# Mutating a minibinder against a Bifidobacterium endonuclease

The target is an endonuclease from Bifidobacterium, possibly one domain of it.

Target sequence: MADRKGYARLSNGYWQDKGILKLRRRNPAAALLHVLAISWCSDHATDGRIDEDTLLYVLGATEQDVVDLVASGMLQPAEDEPGMYVLRNYLGPDTRAYIPDSIRLAVYSRDEWKCLRCRSAENLSLDHVHPWSDGGVDSIENFQTLCRSCNSWKGTREIDFRKKVL

Starting binder sequence: GFSEGELRVLDLLRRMASDERMSPAKKEVLEELIAALSKAESEEDFKERVRRVLKKYVEKYPEDKRVMSFMFRLRQYVREELA

Computed backbone of the complex, before any changes:
Amino acid sequence: MADRKGYARLSNGYWQDKGILKLRRRNPAAALLHVLAISWCSDHATDGRIDEDTLLYVLGATEQDVVDLVASGMLQPAEDEPGMYVLRNYLGPDTRAYIPDSIRLAVYSRDEWKCLRCRSAENLSLDHVHPWSDGGVDSIENFQTLCRSCNSWKGTREIDFRKKVL
Amino acid sequence: GFSEGELRVLDLLRRMASDERMSPAKKEVLEELIAALSKAESEEDFKERVRRVLKKYVEKYPEDKRVMSFMFRLRQYVREELA
């Protein structure tokens, strides 16, 4: 099993947060689910977004645990995405654009889960072909798959490897 | 036989597939994954079968954001379990 690196952030006031303490008394499993969800979101860089299937099947929550966590206000249904939830006051790294799972899957699948420059299957990321800073949008048509190395090598240059592979 | 990670993946897929709350599209993906992965002959073959099945369903349900997100998270789970 590969070692996971990193850690999730909790505010120093977490241990005395009235909402968490109330939730712990009412449903300790839901209080634990909150901590597991924070850790999972940090590990997967989702900026506090977590889907229902992950909560129920990967984190082992019951439906009641999710209901109680939502009722506590610590988790909210995402207005823009059915079956998705958002952690209230999630403490992540500096702001990065959230890219939906559906876009990630579409692009990676199109590119056969390989870096378009070096063909590595490891450490893949999405690269804006037209840079975001120059008006590039978060769309399937403006993304290509590059490993972290090749993405760093490319930097802010506008290189479209999808066309050069052909 | 399958490695412990591969068995955990198959166990998860089977638990999800048996849940009546799963949508028909998600069940379709799960059932095809279970069938394909049961035939895998190596870890590399296991991973390739995941990629192949999911590519089929990306093409079948490209506008279904819930199924797409589900498939992405399944693929990431498989990668993590076999790492």

All structures and binding changes described here are computed predictions, not laboratory measurements.

## Step 1: K55R, R66W

In the starting binder, K55 grazes target S109 and E112, while R66 hydrogen-bonds to the backbone of target P82. With K55R and R66W included, the binder is predicted to underperform the start, which remains the current lead. The variant cannot be placed reliably on the target. Losing the hydrogen bond may contribute, but neither mutation is tested alone.

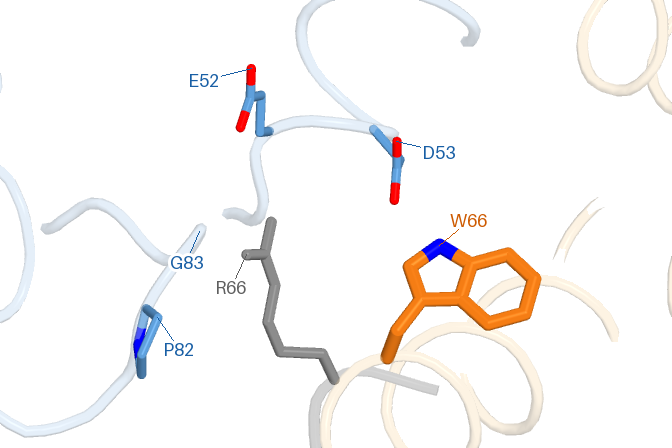
R66W overlaid on the earlier pose near target E52, D53, P82 and G83, with the old side chain gray, the new one orange and target residues blue. Dashes in these pictures mark polar contacts in a single prediction; some don't hold up in repeat predictions, and the text doesn't count them.

## Step 2: L12W, R21E, M68R

Binder L12 rests against target Y57, R21 forms a salt bridge with target E63, and M68 lies against target S102, L105 and A106. In the prediction, the three mutations appear to compromise binding and are dropped. No dependable pose emerges. Plausibly, glutamate repels target E63, and arginine suits the nonpolar L105 patch poorly.

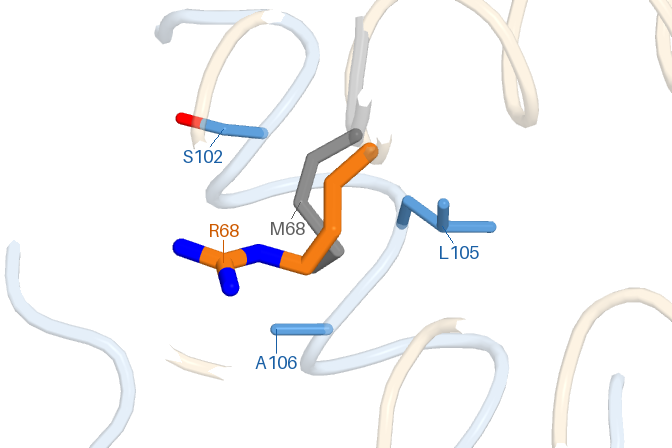
M68R overlaid on the earlier pose near target S102, L105 and A106.

## Step 3: R66F, E80N

Binder R66 contacts target P82, while E80 pairs with target R4 and hydrogen-bonds to target H44. The variant's predicted grip is looser than before, so the lead stands. Its placement is uncertain, but removing two charged side chains may sacrifice useful polar contacts.

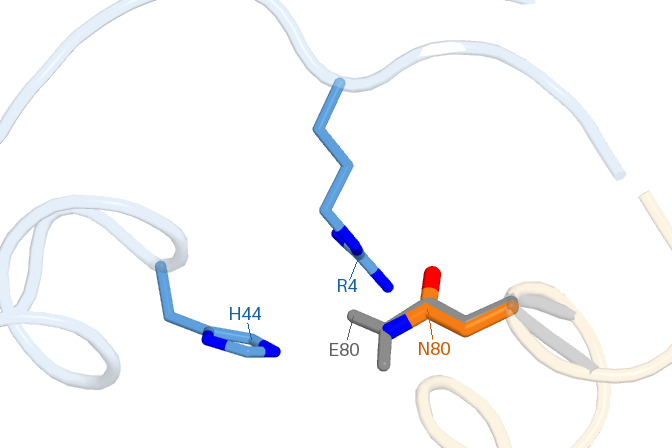
E80N overlaid on the earlier pose near target R4 and H44.

## Step 4: L12M, M16F, R21K

Binder L12 and M16 both touch target Y57, and R21 pairs with target E63. The prediction marks this variant as probably a worse binder, and it is discarded. Its contacts are unresolved. Since hydrophobicity and charge are broadly preserved, side-chain shape may matter here.

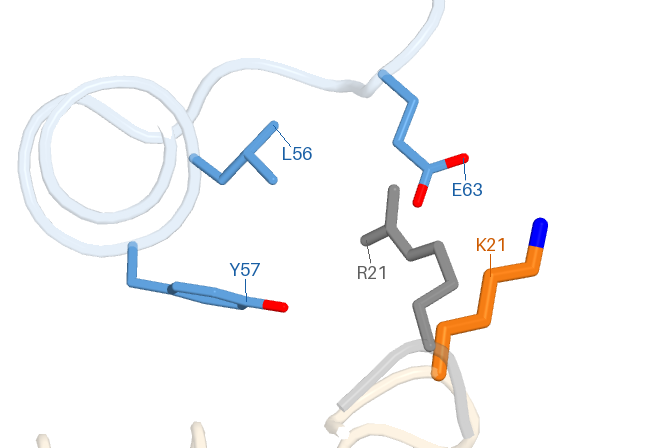
R21K near target L56, Y57 and E63.

## Step 5: F70M

Binder F70, in helix 4, sits against target D53. F70M yields a tighter predicted binder and becomes the current lead.

M70 still touches target D53, and helix 1 engages further: binder L12 reaches target V58, R15 hydrogen-bonds to the backbone of target Y57, and M16 meets target D53. Binder K65 loses target S102. The flexible methionine may let the helices settle closer than the rigid ring allows.

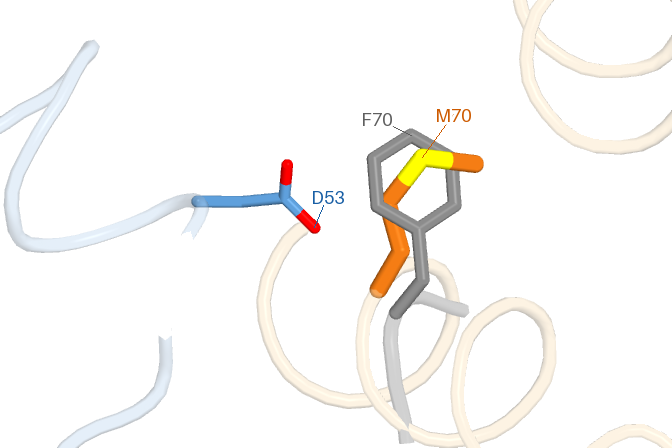
F70M beside target D53.

## Step 6: D19E, Q76R, Y77F

Binder loop residue D19 hydrogen-bonds to target Y57, Q76 brushes target W113, and Y77 leans on target V58. With all three mutations included, the binder is predicted to fall far below the current lead, which is kept. No reliable pose shows why, although the longer glutamate could misalign the hydrogen bond.

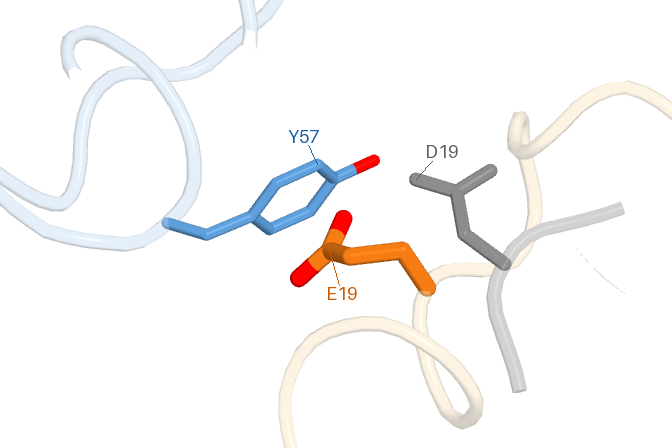
D19E beside target Y57.

## Step 7: M22D, E80F

Binder M22 lies against target Y57, and E80 engages target R4 and H44. As modelled, the pair appears to compromise binding severely and is dropped. The complex is poorly defined. A charge beside the aromatic ring and a nonpolar ring replacing a salt bridge are both plausible liabilities.

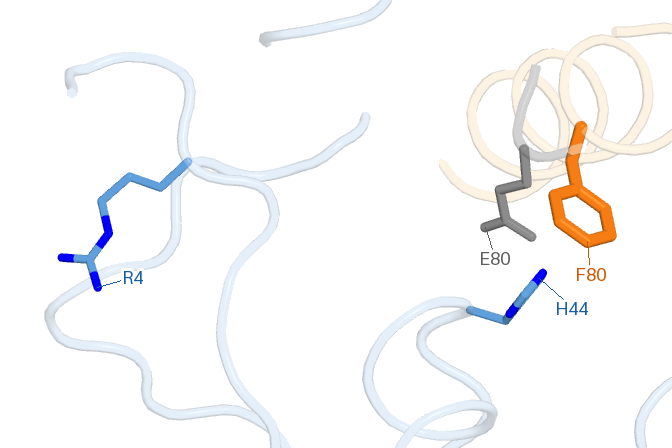
E80F near target R4 and H44.

## Step 8: F2L, R51M, R75Y

Binder F2 has no persistent target contact, while R51 in helix 3 and R75 in helix 4 both touch target W113. The variant's predicted grip is tighter than before, making it the current lead.

L2 stays off the interface, M51 retains target W113, and Y75 contacts both target Y108 and W113. Binder L54 gains contact with that tryptophan as F72 loses it. Uncharged, largely nonpolar side chains probably suit this aromatic patch better than arginines, though no single mutation can be credited.

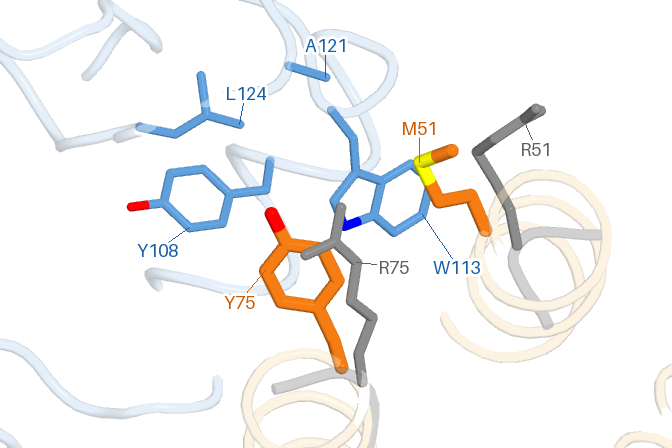
R75Y and R51M near target Y108, W113, A121 and L124.

## Step 9: Q76N

Binder Q76, in helix 4, now touches target H44. The prediction marks Q76N as probably a worse binder, and the lead is unchanged. N76 has no lasting target contact. That loss need not be the cause, since asparagine is also a poorer helix former than glutamine.

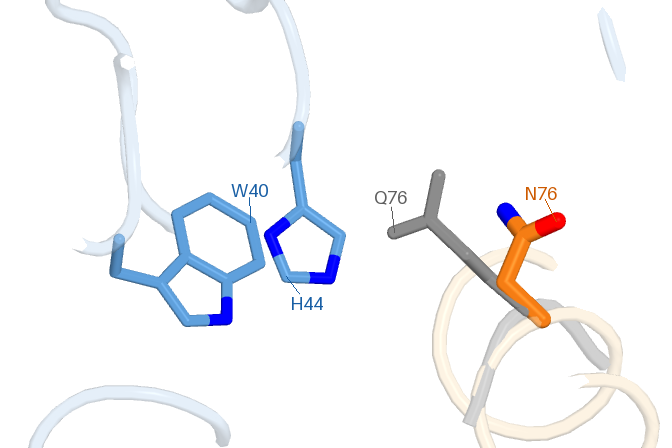
Q76N near target W40 and H44.

## Step 10: P62M

Binder P62 sits in a loop without a stable target contact. P62M yields a looser predicted binder and is not kept. M62 also has no partner, and binder K55 gains a salt bridge to target E112, so contacts do not explain the decline. Proline may help hold the loop's shape.

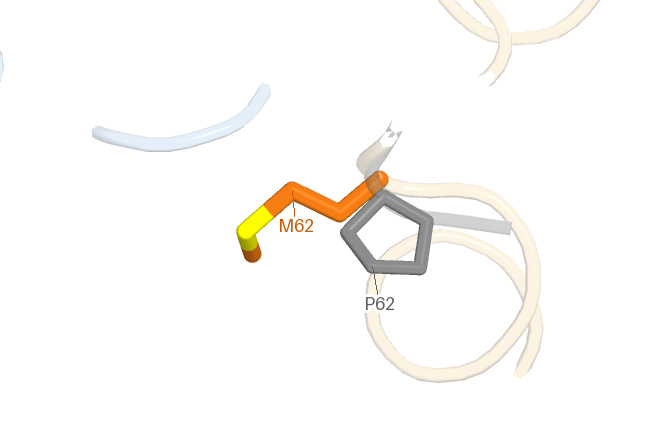
P62M, with no target residue close enough to draw.

## Step 11: M51A, K55T, K65Y

Binder M51 and K55 rest on target W113, and K65 touches target P82. Carrying these mutations, the binder is expected to underperform the current lead, which stands.

A51 touches target W113 and hydrogen-bonds to it through the backbone, T55 bonds to W113 and meets target S109, and Y65 spans target P82 and S102. The added hydrogen bonds may not repay the loss of long side chains around the tryptophan.

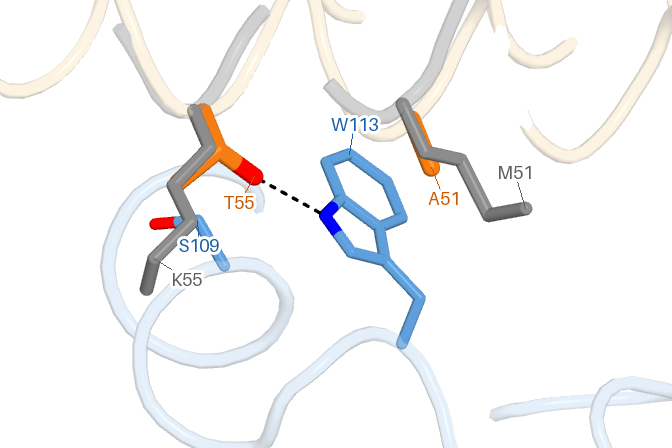
K55T and M51A near target S109 and W113.

## Step 12: K65R, S69A, R73H

Binder K65 touches target P82. Binder S69 hydrogen-bonds to target D101, while R73 forms a salt bridge with it and contacts target W40 and D51. In the prediction, the mutations appear to weaken binding greatly and are discarded. The pose is unreliable, but a likely cost is that alanine lacks the hydroxyl and histidine is shorter and mostly neutral.

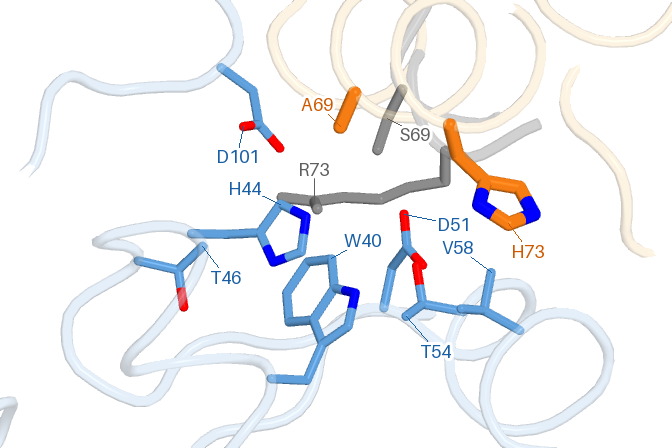
R73H and S69A near target residues including W40, D51 and D101.

## Step 13: R21Y, K26N, K65L

Binder R21 pairs with target E63, K26 pairs with target E52 and D53, and K65 touches target P82. The variant's predicted grip is far looser than before, and the lead is retained. Its contacts cannot be assigned, but removing positive charges probably weakens attraction to this acidic surface.

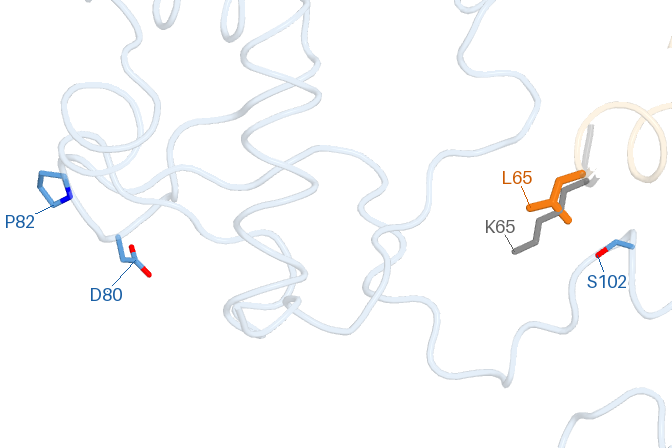
K65L near target D80, P82 and S102.

## Step 14: S69D, M71L, R73Q

Binder S69 and R73 engage target D101, and M71 lies against target L105. The prediction marks this variant as probably a much worse binder, and it is dropped. No trustworthy pose results. Adding an acid beside target D101 while removing its salt-bridge partner could turn attraction into repulsion.

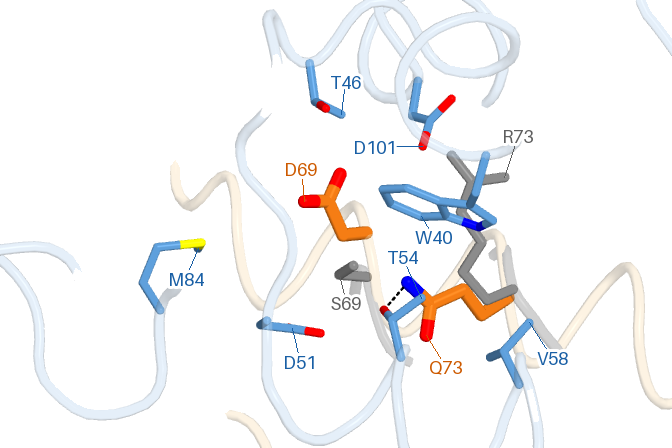
R73Q and S69D near target residues including W40, D51 and D101.

## Step 15: A36E, Q76M, R79E

Binder A36 has no regular target partner, Q76 touches target H44, and R79 bonds to the backbone of target A121 and pairs with target E122. Together, the mutations yield a tighter predicted binder, the new lead.

Neither E36 nor M76 holds a target contact, and E79 sits near the like-charged target E122, so contacts do not explain the gain. Methionine favors helices, unlike the asparagine of step 9, but its contribution is not isolated.

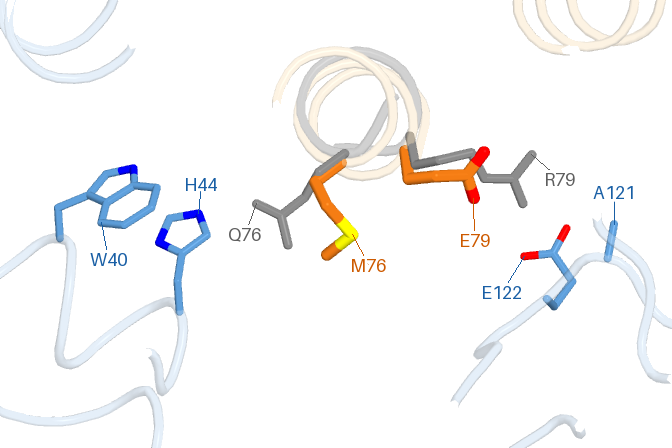
R79E and Q76M near target W40, H44, A121 and E122.

## Step 16: E59P, E81Q

Neither binder E59, in helix 3, nor E81, in helix 4, consistently touches the target. With both mutations included, the binder is predicted to outbind the current lead and replaces it.

The new residues also lack stable contacts. Binder K55 gains a salt bridge to target E112, and M68 loses target A106. That bridge also appears in step 10, making it a weak explanation. Reduced negative charge may help against this acidic surface.

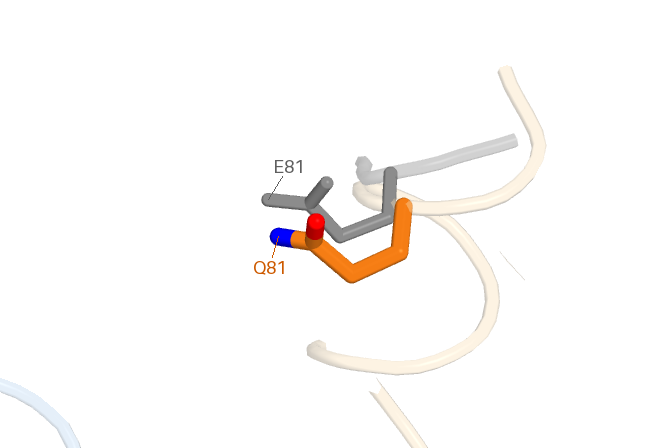
E81Q, with no target residue close enough to draw.

## Step 17: R15F, L54F, M68E

Binder R15 hydrogen-bonds to the backbone of target Y57, L54 touches target W113, and M68 lies against target S102 and L105. As modelled, the mutations appear to compromise binding severely and are dropped.

F15 touches target Y57 without the hydrogen bond, while F54 and E68 keep their predecessors' partners. The lost bond and a carboxylate against nonpolar target L105 are both plausible causes.

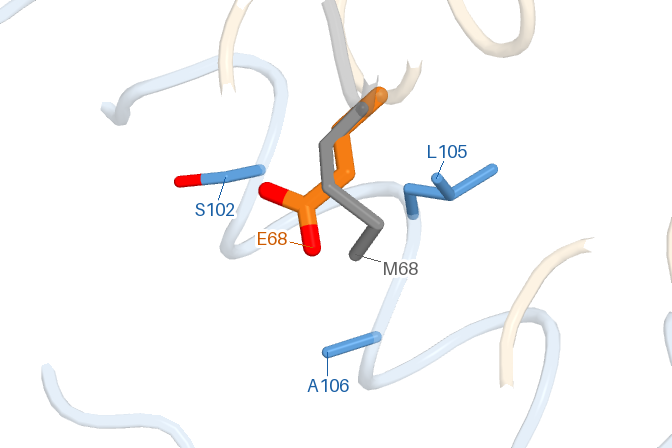
M68E near target S102, L105 and A106.

## The best design and what the predictions favor

The best design is the lead from step 16, predicted to bind far better than the start. It carries F2L, A36E, R51M, E59P, F70M, R75Y, Q76M, R79E and E81Q.

Final binder sequence: GLSEGELRVLDLLRRMASDERMSPAKKEVLEELIAELSKAESEEDFKERVMRVLKKYVPKYPEDKRVMSMMFRLYMYVEEQLA

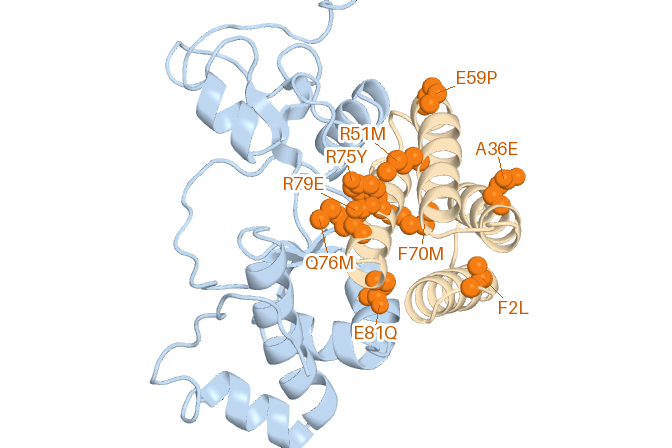
The final complex, with the target pale blue, the binder pale orange and side chains that differ from the start as orange spheres.

Most mutations are tested in groups, so individual preferences are largely inferred. The predictions favor nonpolar cover over three target patches: binder L12, M16 and M22 around target Y57; binder V58, M68, M71 and F72 around target L105; and binder M51, L54 and Y75 around target W113. At binder position 70, methionine is favored over phenylalanine.

They also favor matched polar partners. Binder S69 and R73 supply a hydroxyl and a positive charge to target D101, while basic R21, K26 and R66 meet the target's acidic E63, D53 and E52. Binder R15 and D19 hydrogen-bond to target Y57, and binder E80 to target H44.

The changes to avoid, by these predictions, are placing charges at binder positions 22 and 68, stripping the partners of target D101, E52, D53 and E63, trimming binder 51 and 55 to small side chains, and introducing P62M or Q76N.